# Substitutions in a nanobody designed against elongation factor Tu

The target is elongation factor Tu from Kribbella.

Target sequence: MGWKFWKRDSGPPANTFPGTRPQDNRPPDGFGMTVEDVFSITGRGTIVTGRVTAGTVAVGDQVLLSRAGTPILQTEVTGIEMFRKTVKSANAGENVGLLLRGVERDQVISGDVLSK

Starting nanobody, numbered sequentially along the chain: DVQLVESGGGLVQPGGSLRLSCAASGFTFSDYVMGWFRQAPGKEREFIGAIRWDTGTVYYAVSEKGRFTISRDNSKNTLYLQMNSLRPEDTAVYYCAATENFDGSPSKTSYWKYWGQGTLVTVSS

Predicted complex (target, then binder):
């Protein structure tokens, strides 16, 4: 997968990053989660938490982070945590923390939406 | 008969340090997630962080800038909050909380089953 080593927005055309679509006109792939909180985990960096509202998310999935309907970044889910256990996937109705590749705590705020 | 009792609050100068303790009884401490909240005058209750029972992994609110350290001592049934470089904005009642149910967001007060009475920290010259 060579795409993960290229800059997400470095292509000449302004609308070529993955998930380039007009704001709010592409339905999600059935996965949705609104970021409720962002935490720092000792020794592991930043985790975003929320309840999965639709669909399923798994370790390795590519997800789009949007703010007020505007795409902000696309990243990989590198881990999924519940306070009781680490899991490889999560379904609608579950509260989870998602570890996102290369995302710093100042890049995400409460109310951001993750989708596939 | 569950009790959480905070102590160690008081008046401290800006730039000072304070260590809060939360003594727990009436449950098996090592089975519980423990957390700290605070409530400044006229503000909503604010999550500071939570610490897992099993690994000692600590989840800090994103607003926390590394001045506070949460730890626990399961042999003493005690939760700690070390606060350094204190500022007037840190003036608040500090609350200890506990839950064995991890289904939810730790920043929401409804996630937490048991609460202490709070201890007042005042940062002022």
């Amino acid at each position: 997968m060579g795409w993960k080593f290229w800059k997400r927005d470095s292509g000449p055309p302004a609308n070529t990053f993955p998930g380039t679509r007009p704001q709010d006109n592409r339905p999600p792939d059935g996965f949705g989660m609104t970021v409720e909180d962002v935490f720092s985990i000792t020794g592991r960096g930043t985790i975003v938490t929320g309840r999965v509202t639709a669909g399923t998310v798994a370790v390795g999935d590519q997800v789009l982070l949007s703010r007020a309907g505007t795409p902000i970044l696309q990243t990989e889910v590198t881990g999924i945590e519940m306070f009781r256990k680490t899991v490889k996937s999560a379904n609608a109705g579950e509260n989870v923390g998602l570890l996102l590749r290369g995302v710093e705590r100042d890049q995400v705020i409460s109310g951001d939406v993750l989708s596939k | 008969d569950v009790q959480l009792v905070e102590s160690g609050g008081g008046l401290v100068q800006p730039g000072g340090s304070l260590r809060l303790s939360c003594a727990a009884s009436g449950f098996t401490f090592s089975d519980y997630v423990m957390g700290w909240f605070r409530q400044a005058p006229g503000k909503e209750r604010e999550f500071i962080g939570a610490i897992r029972w099993d690994t000692g992994t600590v989840y800090y609110a994103v607003s926390e800038k590394g001045r506070f350290t949460i730890s626990r001592d399961n042999s003493k049934n005690t939760l700690y909050l070390q606060m350094n470089s204190l500022r007037p904005e840190d003036t608040a009642v500090y609350y200890c909380a506990a839950t064995e149910n991890f289904d939810g967001s730790p920043s929401k007060t409804s996630y937490w089953k048991y609460w202490g009475q709070g201890t007042l920290v005042t940062v002022s010259s």

All structures and binding effects here are computed, not measured in experiments.

## 1. Val58Arg/Gly104Asn

The nanobody variant Val58Arg/Gly104Asn ranks worse than the starting design, which remains the template. Val58 in CDR2 and Gly104 in CDR3 originally just graze the target. Larger side chains may not fit, but the variant cannot be placed reliably, so the cause is uncertain.

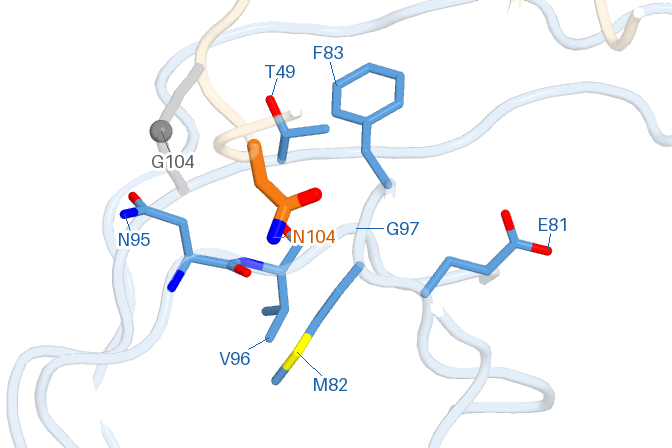
Gly104Asn, overlaid on the template's pose, with the old residue in gray, the new in orange and target residues, including Phe83 and Asn95, in blue. In every panel, a dashed line is a polar contact in that particular model; the text follows the consensus of the predictions, so the two can differ.

## 2. Thr99Ser/Pro106Phe/Lys108Arg

Thr99Ser/Pro106Phe/Lys108Arg is predicted to be tolerated without benefit, so the template stays. Pro106 rests against target Phe39 and Phe83, whereas Phe106 here reaches only Phe39. Positions 99 and 108 make no lasting target contact before or after. Elsewhere, the binder trades hydrogen bonds to target Asp37 and Asn95 for one to Thr49, and its Tyr59 leaves target Phe83.

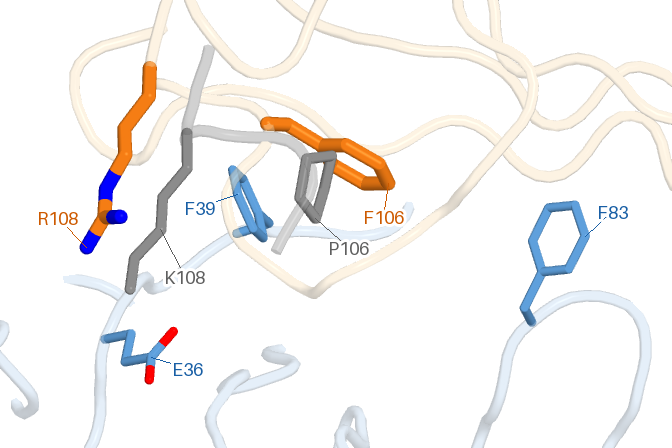
Pro106Phe and Lys108Arg with target Glu36, Phe39 and Phe83.

## 3. Arg52Lys/Phe102Ile/Ser107Leu

Arg52Lys/Phe102Ile/Ser107Leu is expected to hurt and is dropped. In the template, Arg52 skims the target loop around Phe83, Phe102 lies against that loop's Phe83 and Arg84, and Ser107 hydrogen-bonds to target Asp37. Leucine's side chain cannot make that bond, though without a dependable pose no single substitution can be blamed.

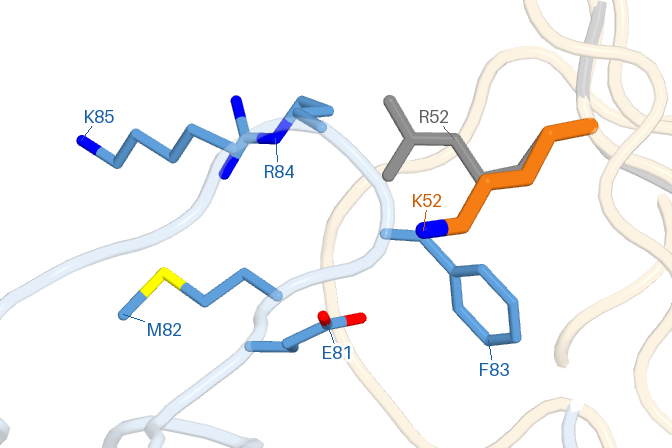
Arg52Lys, overlaid on the template's pose, beside target residues Glu81 to Lys85.

## 4. Arg52Leu/Ser105Arg

Arg52Leu/Ser105Arg ranks far better and becomes the template. Leu52 packs against target Phe83, which arginine only brushed, and the swap removes a positive charge near target Arg84 and Lys85. Binder Arg105 replaces serine's hydrogen bond to target Asp37 with a salt bridge to target Glu36, despite the like charge of target Arg51 nearby.

Binder Gly104 also gains a backbone hydrogen bond to target Thr49, while bonds to target Glu81 and Asn95 disappear and Pro106 leaves target Phe83. Both substitutions make chemical sense, and this variant cannot separate them.

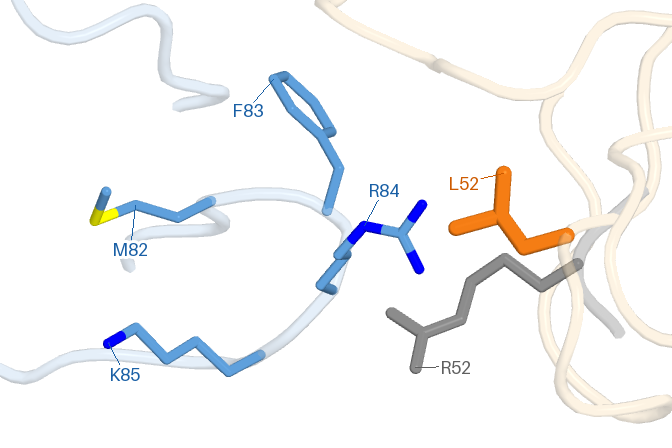
Arg52Leu with target Met82, Phe83, Arg84 and Lys85.

## 5. Val58Ile/Gly104Trp/Arg105Ser

Val58Ile/Gly104Trp/Arg105Ser is predicted to destabilize the complex greatly and is discarded. Trp104 adds packing against target Ile47, Thr49, Val96 and Gly97, but binder Thr57, Tyr59 and Val62 lose their contacts with target Ile41, Phe83 and Phe39, respectively. The bulky indole may wedge these surfaces apart. The salt bridge to target Glu36 also becomes a hydrogen bond, and position 58 keeps only part of its bonding to target Thr42.

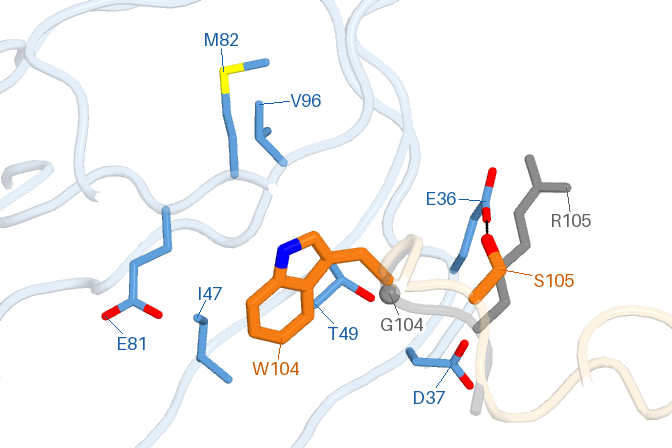
Gly104Trp and Arg105Ser with target residues including Glu36, Ile47, Thr49 and Val96.

## 6. Trp53Thr/Thr57Tyr/Tyr59Ser

With Trp53Thr/Thr57Tyr/Tyr59Ser, the design ranks far worse, and the template stands. Trp53 had leaned on target Arg84, Thr57 on target Ile41, and Tyr59 on a hydrophobic patch of target Phe39, Ile41, Ile47 and Phe83. Serine is probably too small to cover that patch, but the variant yields no trustworthy pose to check.

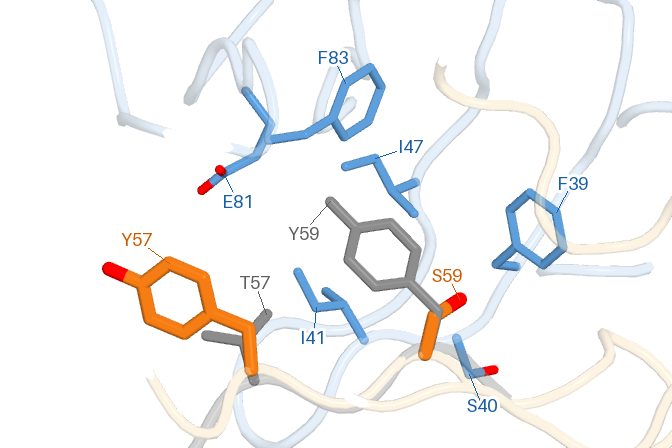
Tyr59Ser and Thr57Tyr, overlaid on the template's pose, near target Phe39, Ile41, Ile47 and Phe83.

## 7. Val58Ile/Phe102Asp/Pro106Phe

Val58Ile/Phe102Asp/Pro106Phe is predicted to stabilize the complex and is carried forward as the template. Asp102 gives up packing on target Phe83 for a salt bridge with target Arg84. Phe106 spans target Phe39 and Phe83, where proline reached only the former, and Ser107 now also touches Phe39. Backbone hydrogen bonds from positions 58 and 104 to target Thr42 and Thr49 are lost.

Pro106Phe was also part of the neutral variant 2, so any benefit may depend on its neighbors.

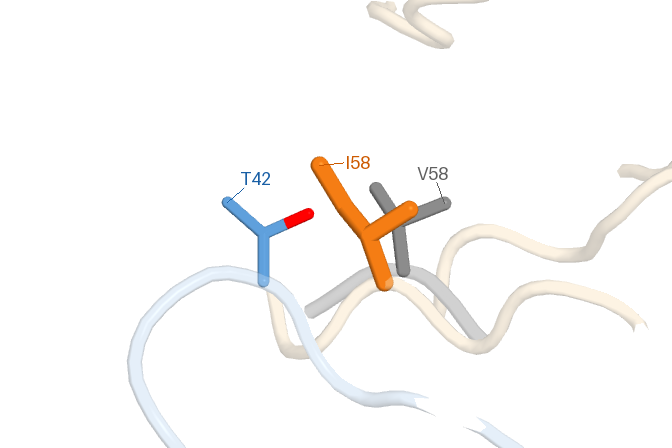
Val58Ile beside target Thr42.

## 8. Leu52Glu/Thr57Ser/Phe106Tyr

Leu52Glu/Thr57Ser/Phe106Tyr is predicted to be highly damaging and is not kept. The pose shifts, Ser57 loses threonine's contact with target Ile41, and binder positions 52, 53, 59 and 106 all stop packing against target Phe83. More polar side chains seem poorly matched to this greasy surface.

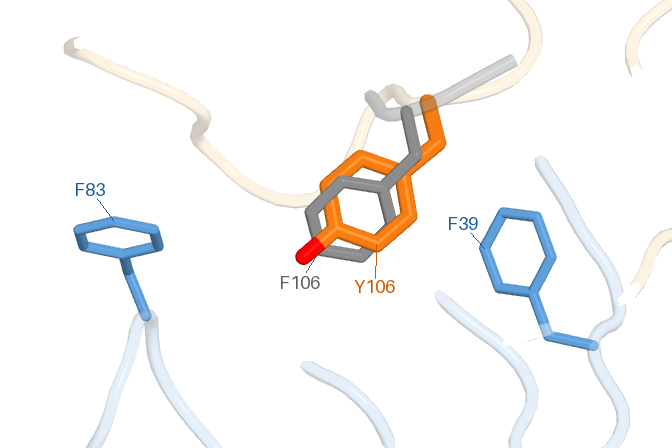
Phe106Tyr with target Phe39 and Phe83.

## 9. Asp102Trp/Ser107Arg

Asp102Trp/Ser107Arg ranks far worse, leaving the template unchanged. Trp102 touches a broad area including target Thr49, Met82 and Phe83, and Arg107 turns the hydrogen bond with target Asp37 into a salt bridge. However, the bridge to target Arg84 goes, and Leu52, Tyr59 and Phe106 all lose target Phe83. The new contacts apparently displace more valuable ones.

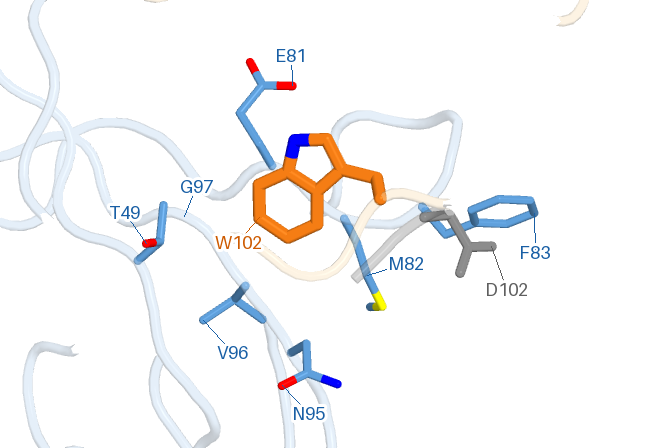
Asp102Trp among target residues including Thr49, Met82, Phe83 and Val96.

## 10. Trp53Asp/Ser107Arg

The pair Trp53Asp/Ser107Arg is expected to hurt and is set aside. Asp53 and Arg107 form salt bridges with target Arg84 and Asp37, but Asp102 loses its own bridge to Arg84. Also gone are Trp53's packing on target Phe83 and Arg84 and its hydrogen bond to the Phe83 backbone. The two binder aspartates may simply compete for one partner.

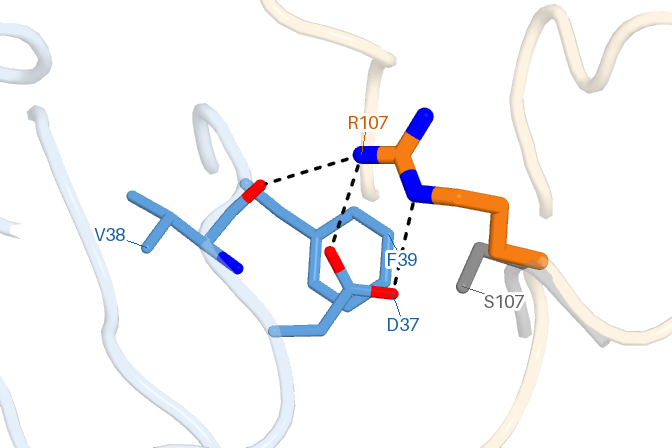
Ser107Arg with target Asp37, Val38 and Phe39.

## 11. Leu52Arg/Trp53Asp

Leu52Arg/Trp53Asp is predicted to destabilize the complex severely, so the template holds. Arg52 pairs with target Glu81 and Asp53 with target Arg84, yet neither packs on target Phe83 as its predecessor did. Tyr59 loses that ring too, while Val62 and Ser107 lose target Phe39. Salt bridges appear to be a poor exchange for this nonpolar packing.

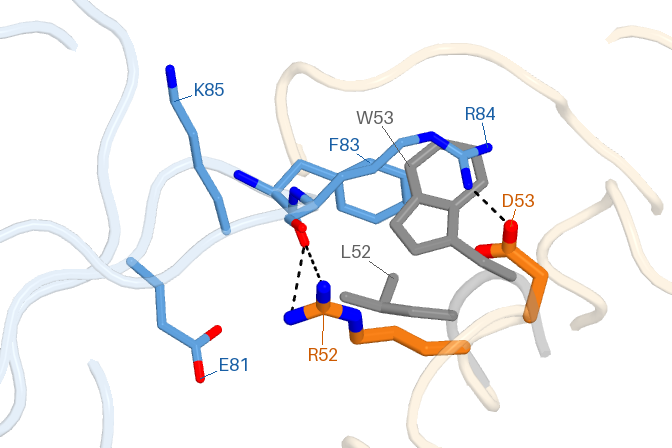
Leu52Arg and Trp53Asp with target Glu81, Phe83, Arg84 and Lys85.

## 12. Ile58Val/Arg105Ser

The double reversion Ile58Val/Arg105Ser ranks about level with the template, which is retained. Val58 regains hydrogen bonds to target Thr42, while binder Ser105 loses the salt bridge to target Glu36. Either the effects cancel or neither matters much, which hints that Leu52 may have contributed more in variant 4.

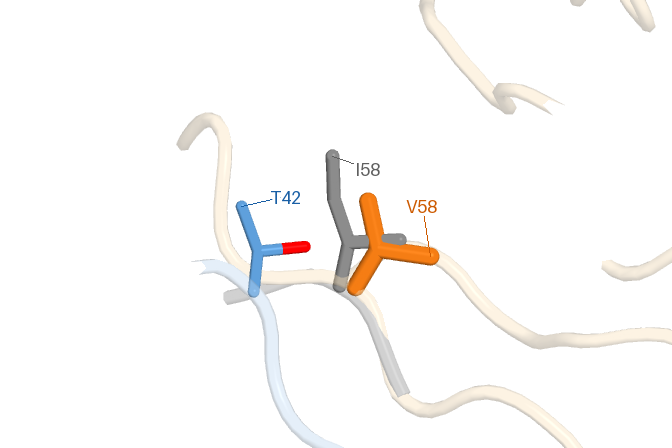
Ile58Val beside target Thr42.

## 13. Leu52Asp/Ser107Thr

Leu52Asp/Ser107Thr is expected to hurt badly and is dropped. Thr107 preserves serine's contacts with target Asp37 and Phe39, so suspicion falls on Asp52, which leaves target Phe83 and only grazes Arg84. Binder Trp53 and Tyr59 also stop packing on that ring, echoing variant 8.

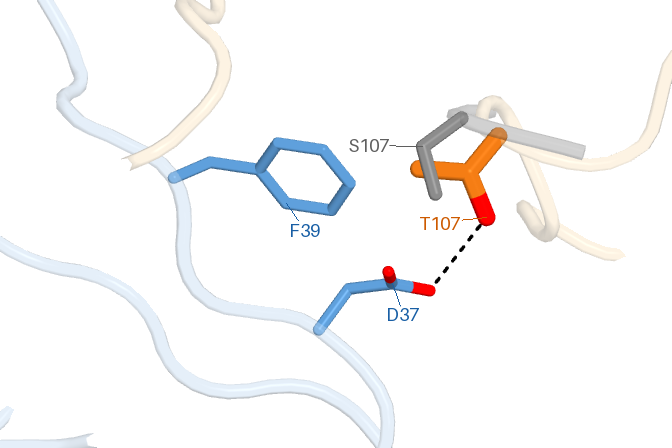
Ser107Thr with target Asp37 and Phe39.

## 14. Asp102Phe/Gly104Trp

Combining Asp102Phe/Gly104Trp is predicted to be very damaging, and neither is adopted. Phe102 forfeits the salt bridge to target Arg84 and hardly reaches Phe83. Trp104 touches much more of the target than glycine did, but Leu52 and Tyr59 lose target Phe83, and Val62 loses target Phe39. As in variant 5, bulk here seems to disturb packing elsewhere.

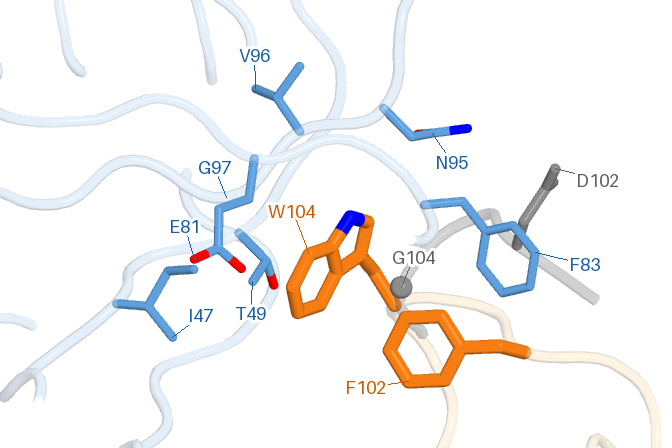
Gly104Trp and Asp102Phe with target residues including Ile47, Thr49, Phe83 and Asn95.

## 15. Ile58Asn/Ser107Tyr

Ile58Asn/Ser107Tyr ranks worse and is not kept. Asn58 gains a backbone hydrogen bond to target Thr42. Tyr107 lies against target Asp37 and Phe39, but hydrogen-bonds to the target's Val38 backbone in place of Asp37. Neighboring Phe106 loses target Phe83, perhaps through crowding.

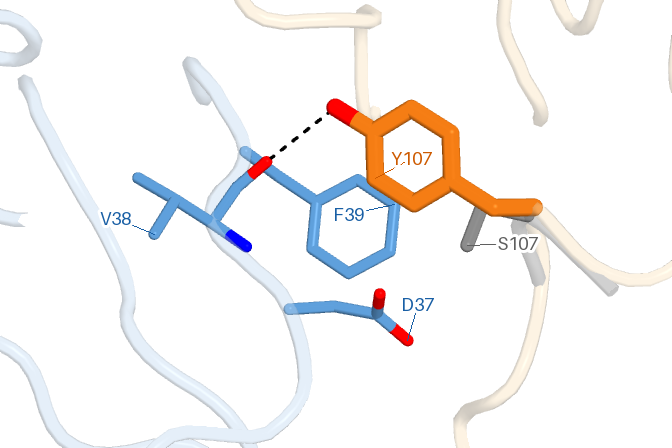
Ser107Tyr with target Asp37, Val38 and Phe39.

## What this target wants from a binder

The best design is variant 7, carrying Arg52Leu/Val58Ile/Phe102Asp/Ser105Arg/Pro106Phe. It ranks far better than the start, and its interface is predicted with confidence.

Final sequence: DVQLVESGGGLVQPGGSLRLSCAASGFTFSDYVMGWFRQAPGKEREFIGAILWDTGTIYYAVSEKGRFTISRDNSKNTLYLQMNSLRPEDTAVYYCAATENDDGRFSKTSYWKYWGQGTLVTVSS

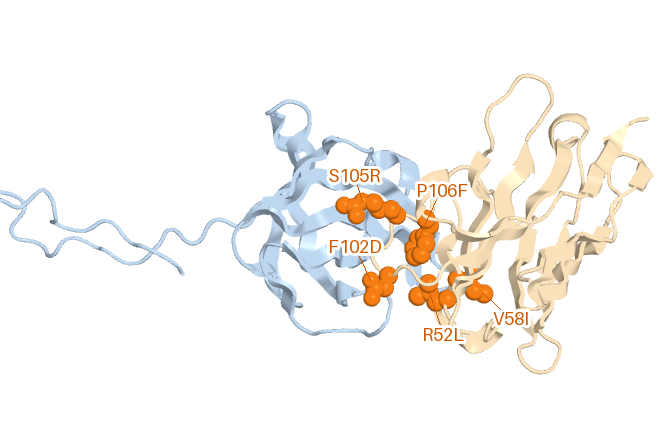
The final complex, with the target pale blue, the binder pale orange and side chains that differ from the start as orange spheres.

The predictions chiefly favor nonpolar and aromatic cover for target Phe39 and Phe83. Binder Tyr59 and Phe106 span both rings, Leu52 and Trp53 meet Phe83, and framework Phe47 and Val62 meet Phe39. Thr57 extends the packing to target Ile41, and Tyr60 pairs its backbone with target Ser40.

Around this core, they favor an acidic residue at 102 facing target Arg84 and a small hydrogen-bonding residue at 107 facing target Asp37. Binder Arg105 complements target Glu36 but appears replaceable, at least alongside Val58. Because substitutions always came in groups, these preferences are inferences.

The predictions disfavor charge at binder positions 52 and 53, tryptophan at 102 or 104, and large side chains at 107. Added contacts and salt bridges are not expected to help when they cost the existing packing around target Phe83.